Student: What chemical problem does this site pose? The target is a YbaB/EbfC DNA-binding family protein from Pilimelia, and the starting design is a 63-residue minibinder.

Target: MTLTGATRDGAAWDGAGDGGARGGAAHGGDVDEAWLEEAAARYRRIGQLRARLDRAAHEIEVTVRSPDELVEVRVTAAGAIVDVCLAAGACARPVTELATSIKVAVGSAIDGAQWARRKIERDLFVDYETLTPHPTASRDPR

Starting design: PEYILRLRIEGDPSEEEVEKAAFALAAFYRDADPDDPDFSSYRVSIRPDEDGVTVTLILDFPD

Co-folded model of the target and the binder:
Amino acid sequence: MTLTGATRDGAAWDGAGDGGARGGAAHGGDVDEAWLEEAAARYRRIGQLRARLDRAAHEIEVTVRSPDELVEVRVTAAGAIVDVCLAAGACARPVTELATSIKVAVGSAIDGAQWARRKIERDLFVDYETLTPHPTASRDPR
Amino acid sequence: PEYILRLRIEGDPSEEEVEKAAFALAAFYRDADPDDPDFSSYRVSIRPDEDGVTVTLILDFPD
Repeated sequence: MTLTGATRDGAAWDGAGDGGARGGAAHGGDVDEAWLEEAAARYRRIGQLRARLDRAAHEIEVTVRSPDELVEVRVTAAGAIVDVCLAAGACARPVTELATSIKVAVGSAIDGAQWARRKIERDLFVDYETLTPHPTASRDPR
Repeated sequence: PEYILRLRIEGDPSEEEVEKAAFALAAFYRDADPDDPDFSSYRVSIRPDEDGVTVTLILDFPD
């Protein structure tokens, strides 16, 4: 998964105060409301797309089988385990081997779910800037 | 709090096999060593069907 557009990482590179020409430069307070409305709209759109991503991640399911095909696991793209299915004869194995097969299948399912979540994210955020700034921004004043 | 997990076992497992599978899954879910059974509260509901057994595992974790 490579960069989609390197020039978009500086989306705020509006060059406010660029000394070449005075056209469109923000000065004083009058332009602040238009700029703030644009920023708020952009922030709100990102929030709406994140909400759609979270919803889709809980609805999309990934199914994986362990390499020995004794265990099949279904997880959501958010990583939650939905179902576990054991093939006939799986329970004849020692409990530690069965637990290992479950662990391997879940690990593979989580990897697939991460891949699926990234695909959903790409599809939903086709024309937005990078989302890296806010995955852990949990500054709620509440 | 309670977590509800569904586990399906194909074929005709014995009660011992069902119990083993439920224990293995519960141990994995609690991130506990399978040798440490201190998630001492879980219930099992077993429903046979045409080609297997569906086990509903209810895990009760302390707060």

Tutor: The site sets a strand edge, whose backbone can accept and donate hydrogen bonds, beside a largely nonpolar helix. A binder has to cover the greasy surface without stranding polar groups away from water. This one lays its first strand along the target's strand and its first helix against the target's helix. All structures and outcomes here come from computation, not from an assay.

Student: What does K20D do in the binder's helix?

Tutor: Predicted binding is about unchanged. Lys20 hydrogen-bonds to the backbone of target Cys91 and Arg93 and rests against Val95. Aspartate cannot donate those bonds, but the candidate has no reliable pose to show what it does instead. The start remains the best design so far.

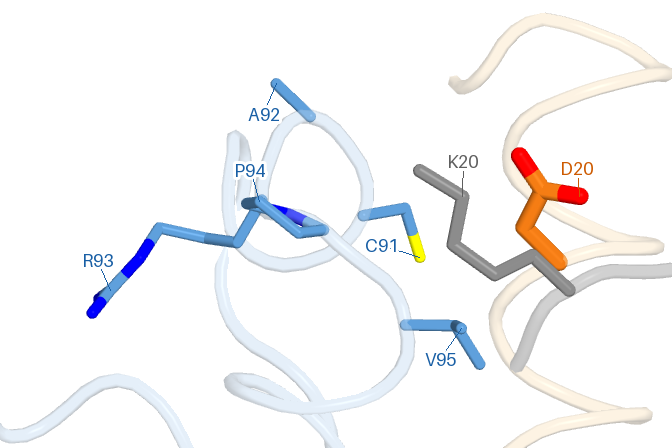
K20D, overlaid on the earlier pose, near target Cys91, Arg93 and Val95, with the old side chain gray, the new one orange and target residues blue. Here and below, any dashes link polar atoms that lie close in one sampled model; the description keeps to bonds found in a majority of the models.

Student: And G11I, in the loop after the binder's first strand?

Tutor: It is computed to be unfavorable. Gly11 only grazes target Ala88, and the candidate's placement is uncertain. A branched side chain may restrict a loop that relies on glycine's flexibility.

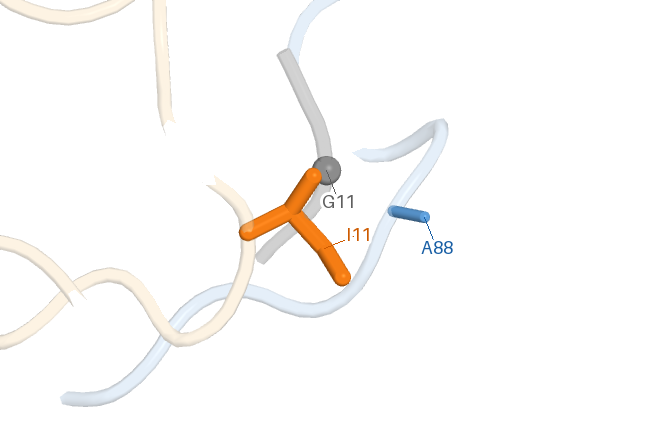
G11I beside target Ala88.

Student: How does L7F/L25E fare?

Tutor: The pair is predicted to diminish binding. Binder Leu7 lies against target Val84 and Leu86, and Leu25 also touches Val84. Burying glutamate there could be costly, but with two mutations and no dependable pose, I cannot assign blame.

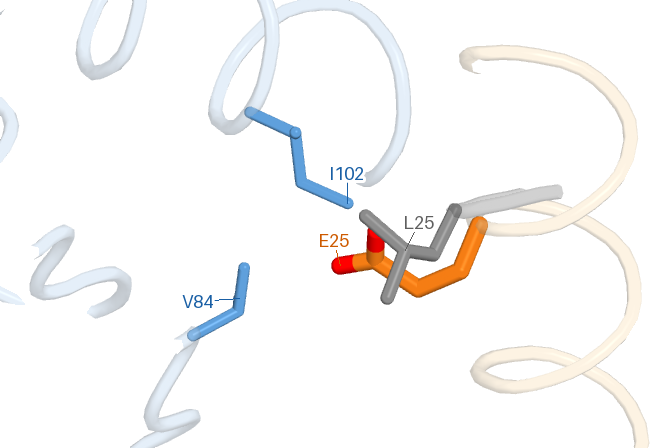
L25E, overlaid on the earlier pose, near target Val84 and Ile102.

Student: What about R8N, in the binder's strand?

Tutor: The computed effect is neutral. Arg8 touches target Cys85 and forms backbone hydrogen bonds with Val84 and Leu86. Asparagine has the same backbone groups, which may explain the tolerance, though its pose is unresolved.

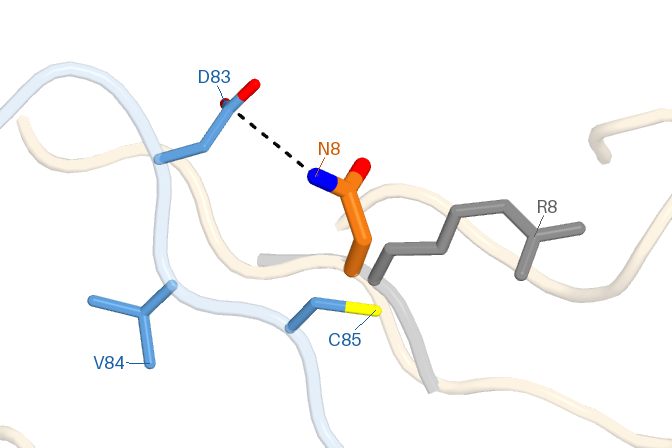
R8N with target Asp83, Val84 and Cys85.

Student: Suppose the binder's helix takes A21H/A24M.

Tutor: That is computed to be unfavorable. Ala21 skims target Leu86, Cys91 and Leu98, while Ala24 sits against Leu98 and Ala99. Both replacements add bulk and either might crowd the helices, but no trustworthy pose emerges.

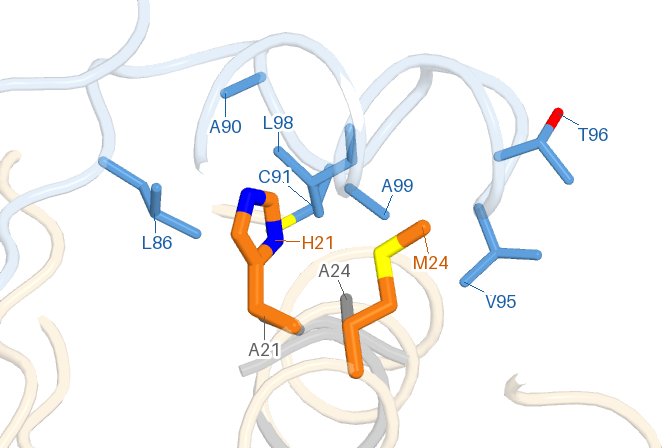
A21H/A24M, overlaid on the earlier pose, near target Leu86, Cys91, Leu98 and Ala99.

Student: What happens with E10A?

Tutor: It makes little difference to predicted binding. Binder Glu10 contacts target Cys85 and Ala87 and bonds to Leu86 through its backbone. Alanine's placement is uncertain, but the result suggests that the carboxylate is dispensable.

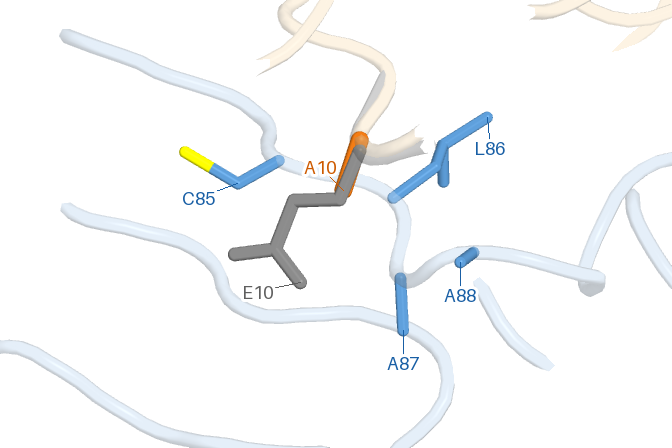
E10A alongside target Cys85 through Ala88.

Student: And L7D?

Tutor: This mutation is predicted to diminish binding, and it leaves no convincing pose. A charged group replaces the binder leucine that covers target Val84 and Leu86. Those side chains probably cannot repay the cost of stripping water from aspartate.

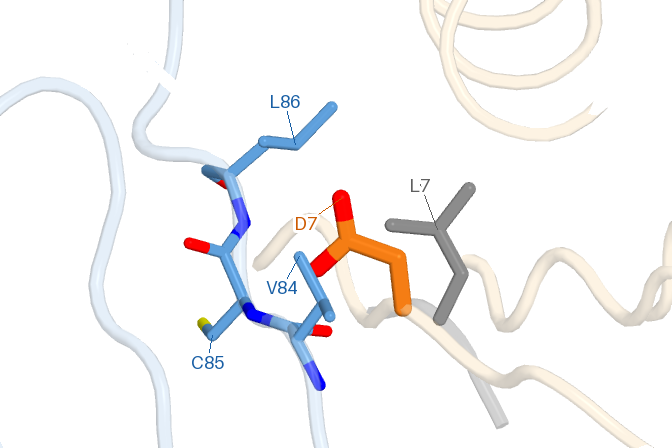
L7D, overlaid on the earlier pose, near target Val84, Cys85 and Leu86.

Student: What comes of F23E/F28A, both in the binder's helix?

Tutor: Together they are predicted to boost binding greatly, making this the best design so far. Phe23 hardly reaches target Val95, whereas Glu23 packs against it. Phe28 touches target Ile81, Ile102, Lys103 and Val106, and Ala28 keeps Ile102 and Lys103. Binder Asp31 now meets target Lys103 and forms a salt bridge. Removing a bulky ring may let the helix seat better, but neither mutation is tested alone.

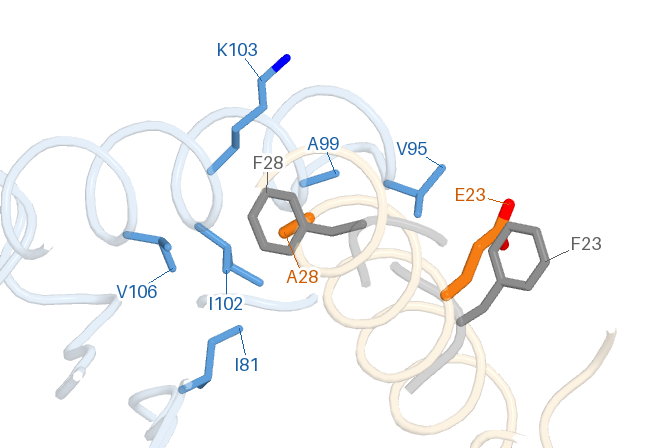
F23E/F28A with target Ile81, Val95, Ile102, Lys103 and Val106.

Student: With those carried forward, what does A21K/D31E do?

Tutor: It is computed to be strongly unfavorable, with no reliable pose. Lysine replaces a small binder residue facing target Leu86, Cys91 and Leu98, where a long, charged chain may not fit. Glu31 keeps the charge of Asp31 but could shift the salt bridge to target Lys103. Either might contribute.

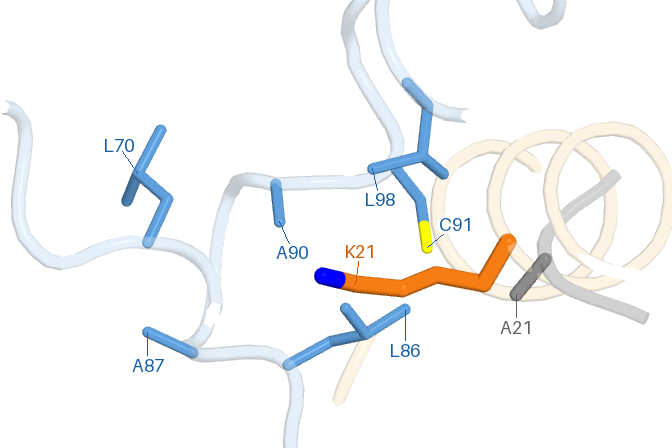
A21K, overlaid on the earlier pose, near target Leu86, Cys91 and Leu98.

Student: How about R8E/A28E?

Tutor: The pair is predicted to diminish binding sharply, and its placement is unclear. Binder Arg8 pairs with the backbone of target Val84 and Leu86, and Ala28 nestles against Ile102 and Lys103. Glu28 might be too large and polar beside Ile102, while Glu8 might be repelled by target Asp83.

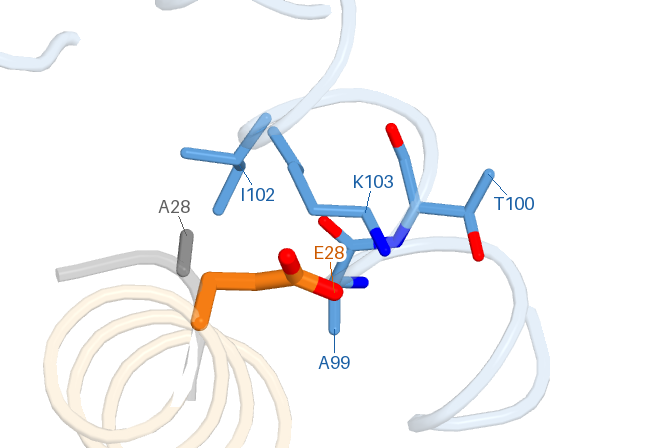
A28E, overlaid on the earlier pose, near target Ala99, Ile102 and Lys103.

Student: And L25H/Y29I in the same helix?

Tutor: It is computed to be very unfavorable. Binder His25 keeps the leucine's contact with target Val84 and adds Ile102, while Ile29 loses the tyrosine's hold on target Ile81. A polar ring among nonpolar groups, the lost packing, or both could be responsible.

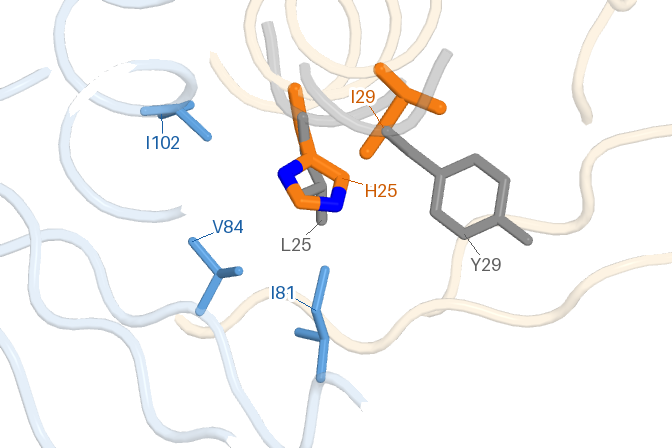
L25H/Y29I with target Ile81, Val84 and Ile102.

Student: What does L7V/L25R give?

Tutor: It is predicted to diminish binding greatly, and no pose is dependable. Both binder leucines help cover target Val84. Valine shortens one and arginine puts a charge in place of the other, so the shared nonpolar patch plausibly suffers.

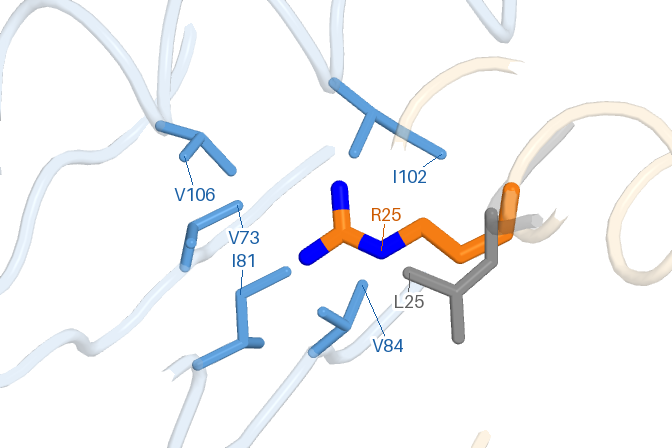
L25R, overlaid on the earlier pose, near target Ile81, Val84, Ile102 and Val106.

Student: Then L7K/K20M?

Tutor: The computed effect is heavily unfavorable, with the pose unresolved. Binder Met20 cannot make the lysine's hydrogen bonds to target Cys91 and Arg93, and Lys7 brings a charge to target Val84 and Leu86. Since K20D is neutral in the starting design and L7D is not, I suspect position 7.

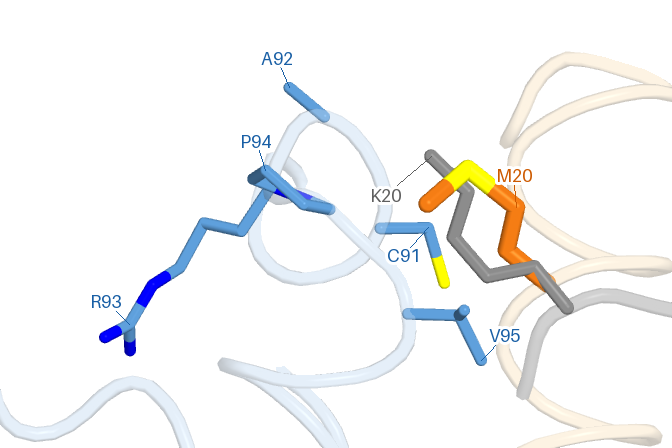
K20M, overlaid on the earlier pose, near target Cys91, Arg93 and Val95.

Student: What is the effect of R6H/E10Q, along the binder's strand?

Tutor: Predicted binding holds about level, so it is not kept. His6 gives up the arginine's salt bridge with target Asp83 and just brushes Val84. Gln10 preserves the contacts with target Cys85 and Ala87 and the backbone bond to Leu86. Binder Leu25 and Tyr29 also slip off target Val84 and Ile81. Apparently neither original charge is essential.

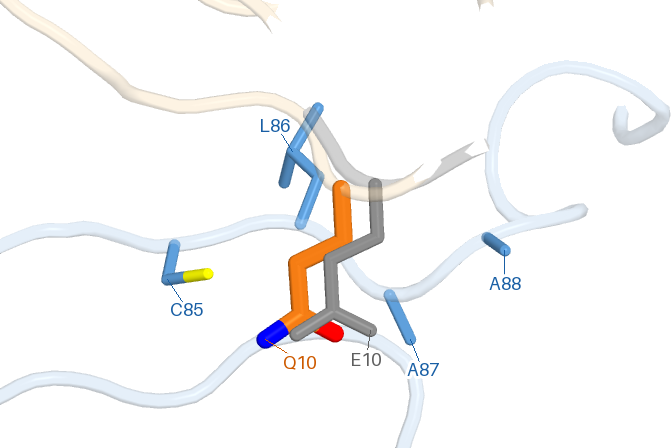
E10Q alongside target Cys85 through Ala88.

Student: What about L7F alone?

Tutor: It is computed to be neutral. Binder Phe7 covers target Val84 and Leu86 as leucine does. Binder Leu25 shifts from target Val84 to Ile102, and the Arg6 salt bridge and Tyr29 packing drop away. The ring seems tolerated, which points toward glutamate as the trouble in L7F/L25E, although that candidate has a different background.

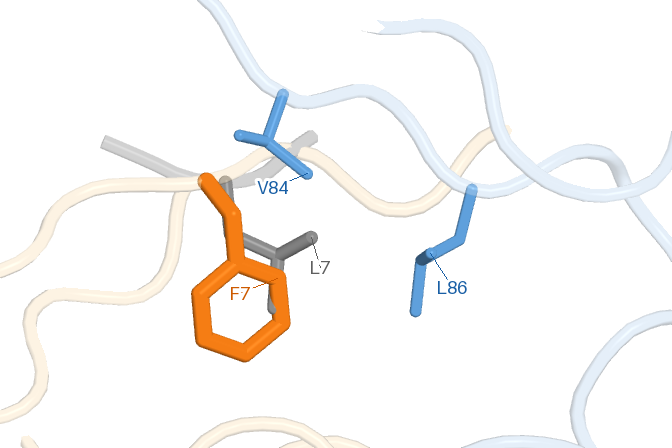
L7F with target Val84 and Leu86.

Student: And R6N/L7V?

Tutor: This pair is predicted to diminish binding. Binder Asn6 loses the salt bridge to target Asp83 and scarcely touches Val84, while Val7 still contacts Val84 and Leu86. Leu25 and Tyr29 shift as they do with L7F, so the contacts alone don't explain the decline. Valine may fill the space less well, but it is not isolated here.

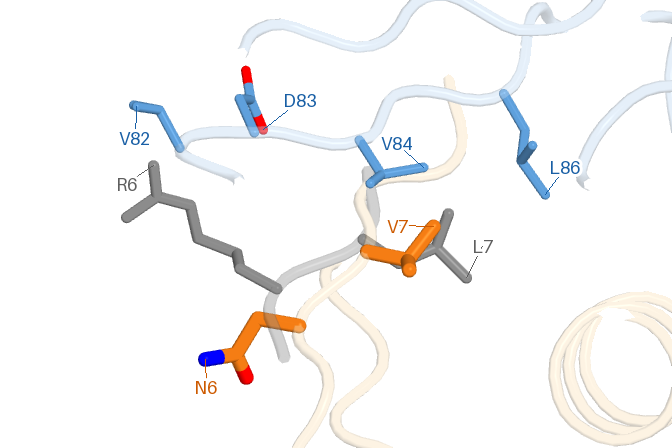
R6N/L7V with target Asp83, Val84 and Leu86.

Student: What does A24M do by itself?

Tutor: It is computed to be strongly favorable and becomes the best design so far. Binder Ala24 touches target Leu98 and Ala99, and Met24 keeps both while reaching Val95 and Ile102. Its flexible, nonpolar chain seems to fill space along the target's helix. Binder Glu10 also gains contact with target Ala88, while Lys20 loses its hydrogen bonds and Asp31 its packing against target Lys103. The decline with A21H/A24M may therefore reflect the histidine, or the phenylalanines that candidate still carries at 23 and 28.

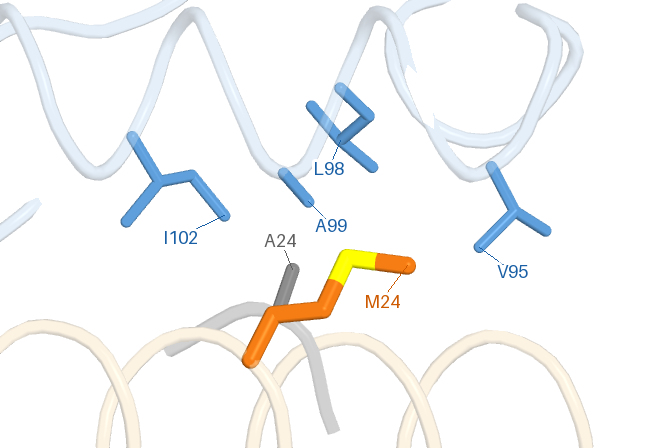
A24M with target Val95, Leu98, Ala99 and Ile102.

Student: Keeping Met24, how does R8F/E17D fare?

Tutor: Predicted binding barely moves, and the pair is not adopted. Binder Phe8 keeps the backbone bonds to target Val84 and Leu86 but loses contact with Cys85. Asp17, in the binder's helix, touches target Cys91 as glutamate does, and binder Glu10 gains a hydrogen bond to the backbone of target Ala88. Preserved strand pairing probably accounts for the tolerance.

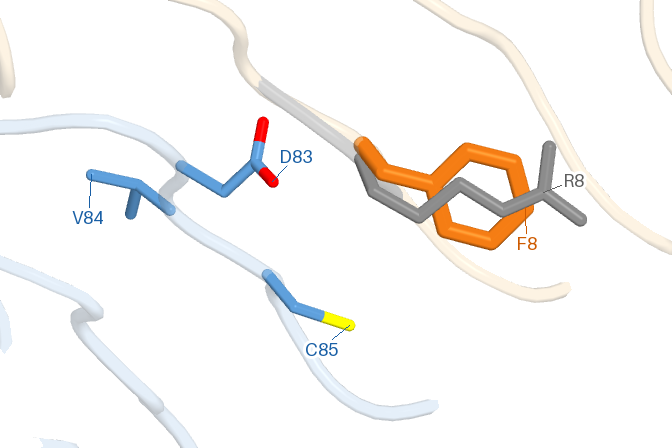
R8F with target Asp83, Val84 and Cys85.

Student: And Y3L, near the start of the binder's strand?

Tutor: The computed effect is neutral, so tyrosine stays. Tyr3 rests on target Ala80 and hydrogen-bonds to the backbone of Ile81, whereas Leu3 makes no lasting contact. That edge of the interface seems to contribute little.

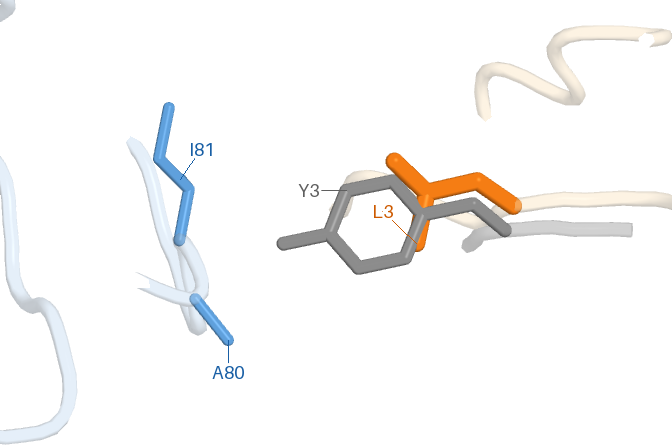
Y3L near target Ala80 and Ile81.

Student: Which design is best overall?

Tutor: The one carrying F23E/A24M/F28A. It is predicted to bind far better than the start, with a confidently modelled interface.

Final design: PEYILRLRIEGDPSEEEVEKAAEMLAAAYRDADPDDPDFSSYRVSIRPDEDGVTVTLILDFPD

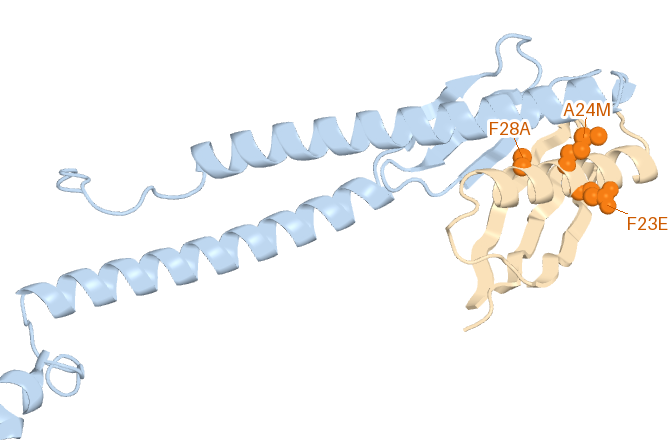
The whole final complex, with the target pale blue, the binder pale orange and side chains that differ from the start as orange spheres.

Student: So what does this target want from a binder?

Tutor: The predictions favor a strand whose backbone at binder positions 6, 8 and 10 pairs with target Val84 and Leu86. The side chains there can vary, and the salt bridge to target Asp83 appears optional. Binder position 7 needs a sizable nonpolar residue, leucine or phenylalanine, over those same two target residues.

On the binder's helix, the predictions favor methionine at 24, spanning target Val95, Leu98, Ala99 and Ile102, and alanine at 28 together with glutamate at 23. Leu25 and Ala21 are best retained, as is the loop's Gly11. They argue against charge at 7 and, less certainly because those mutations come in pairs, against polar or charged residues at 25, bulk at 21 and glutamate at 28.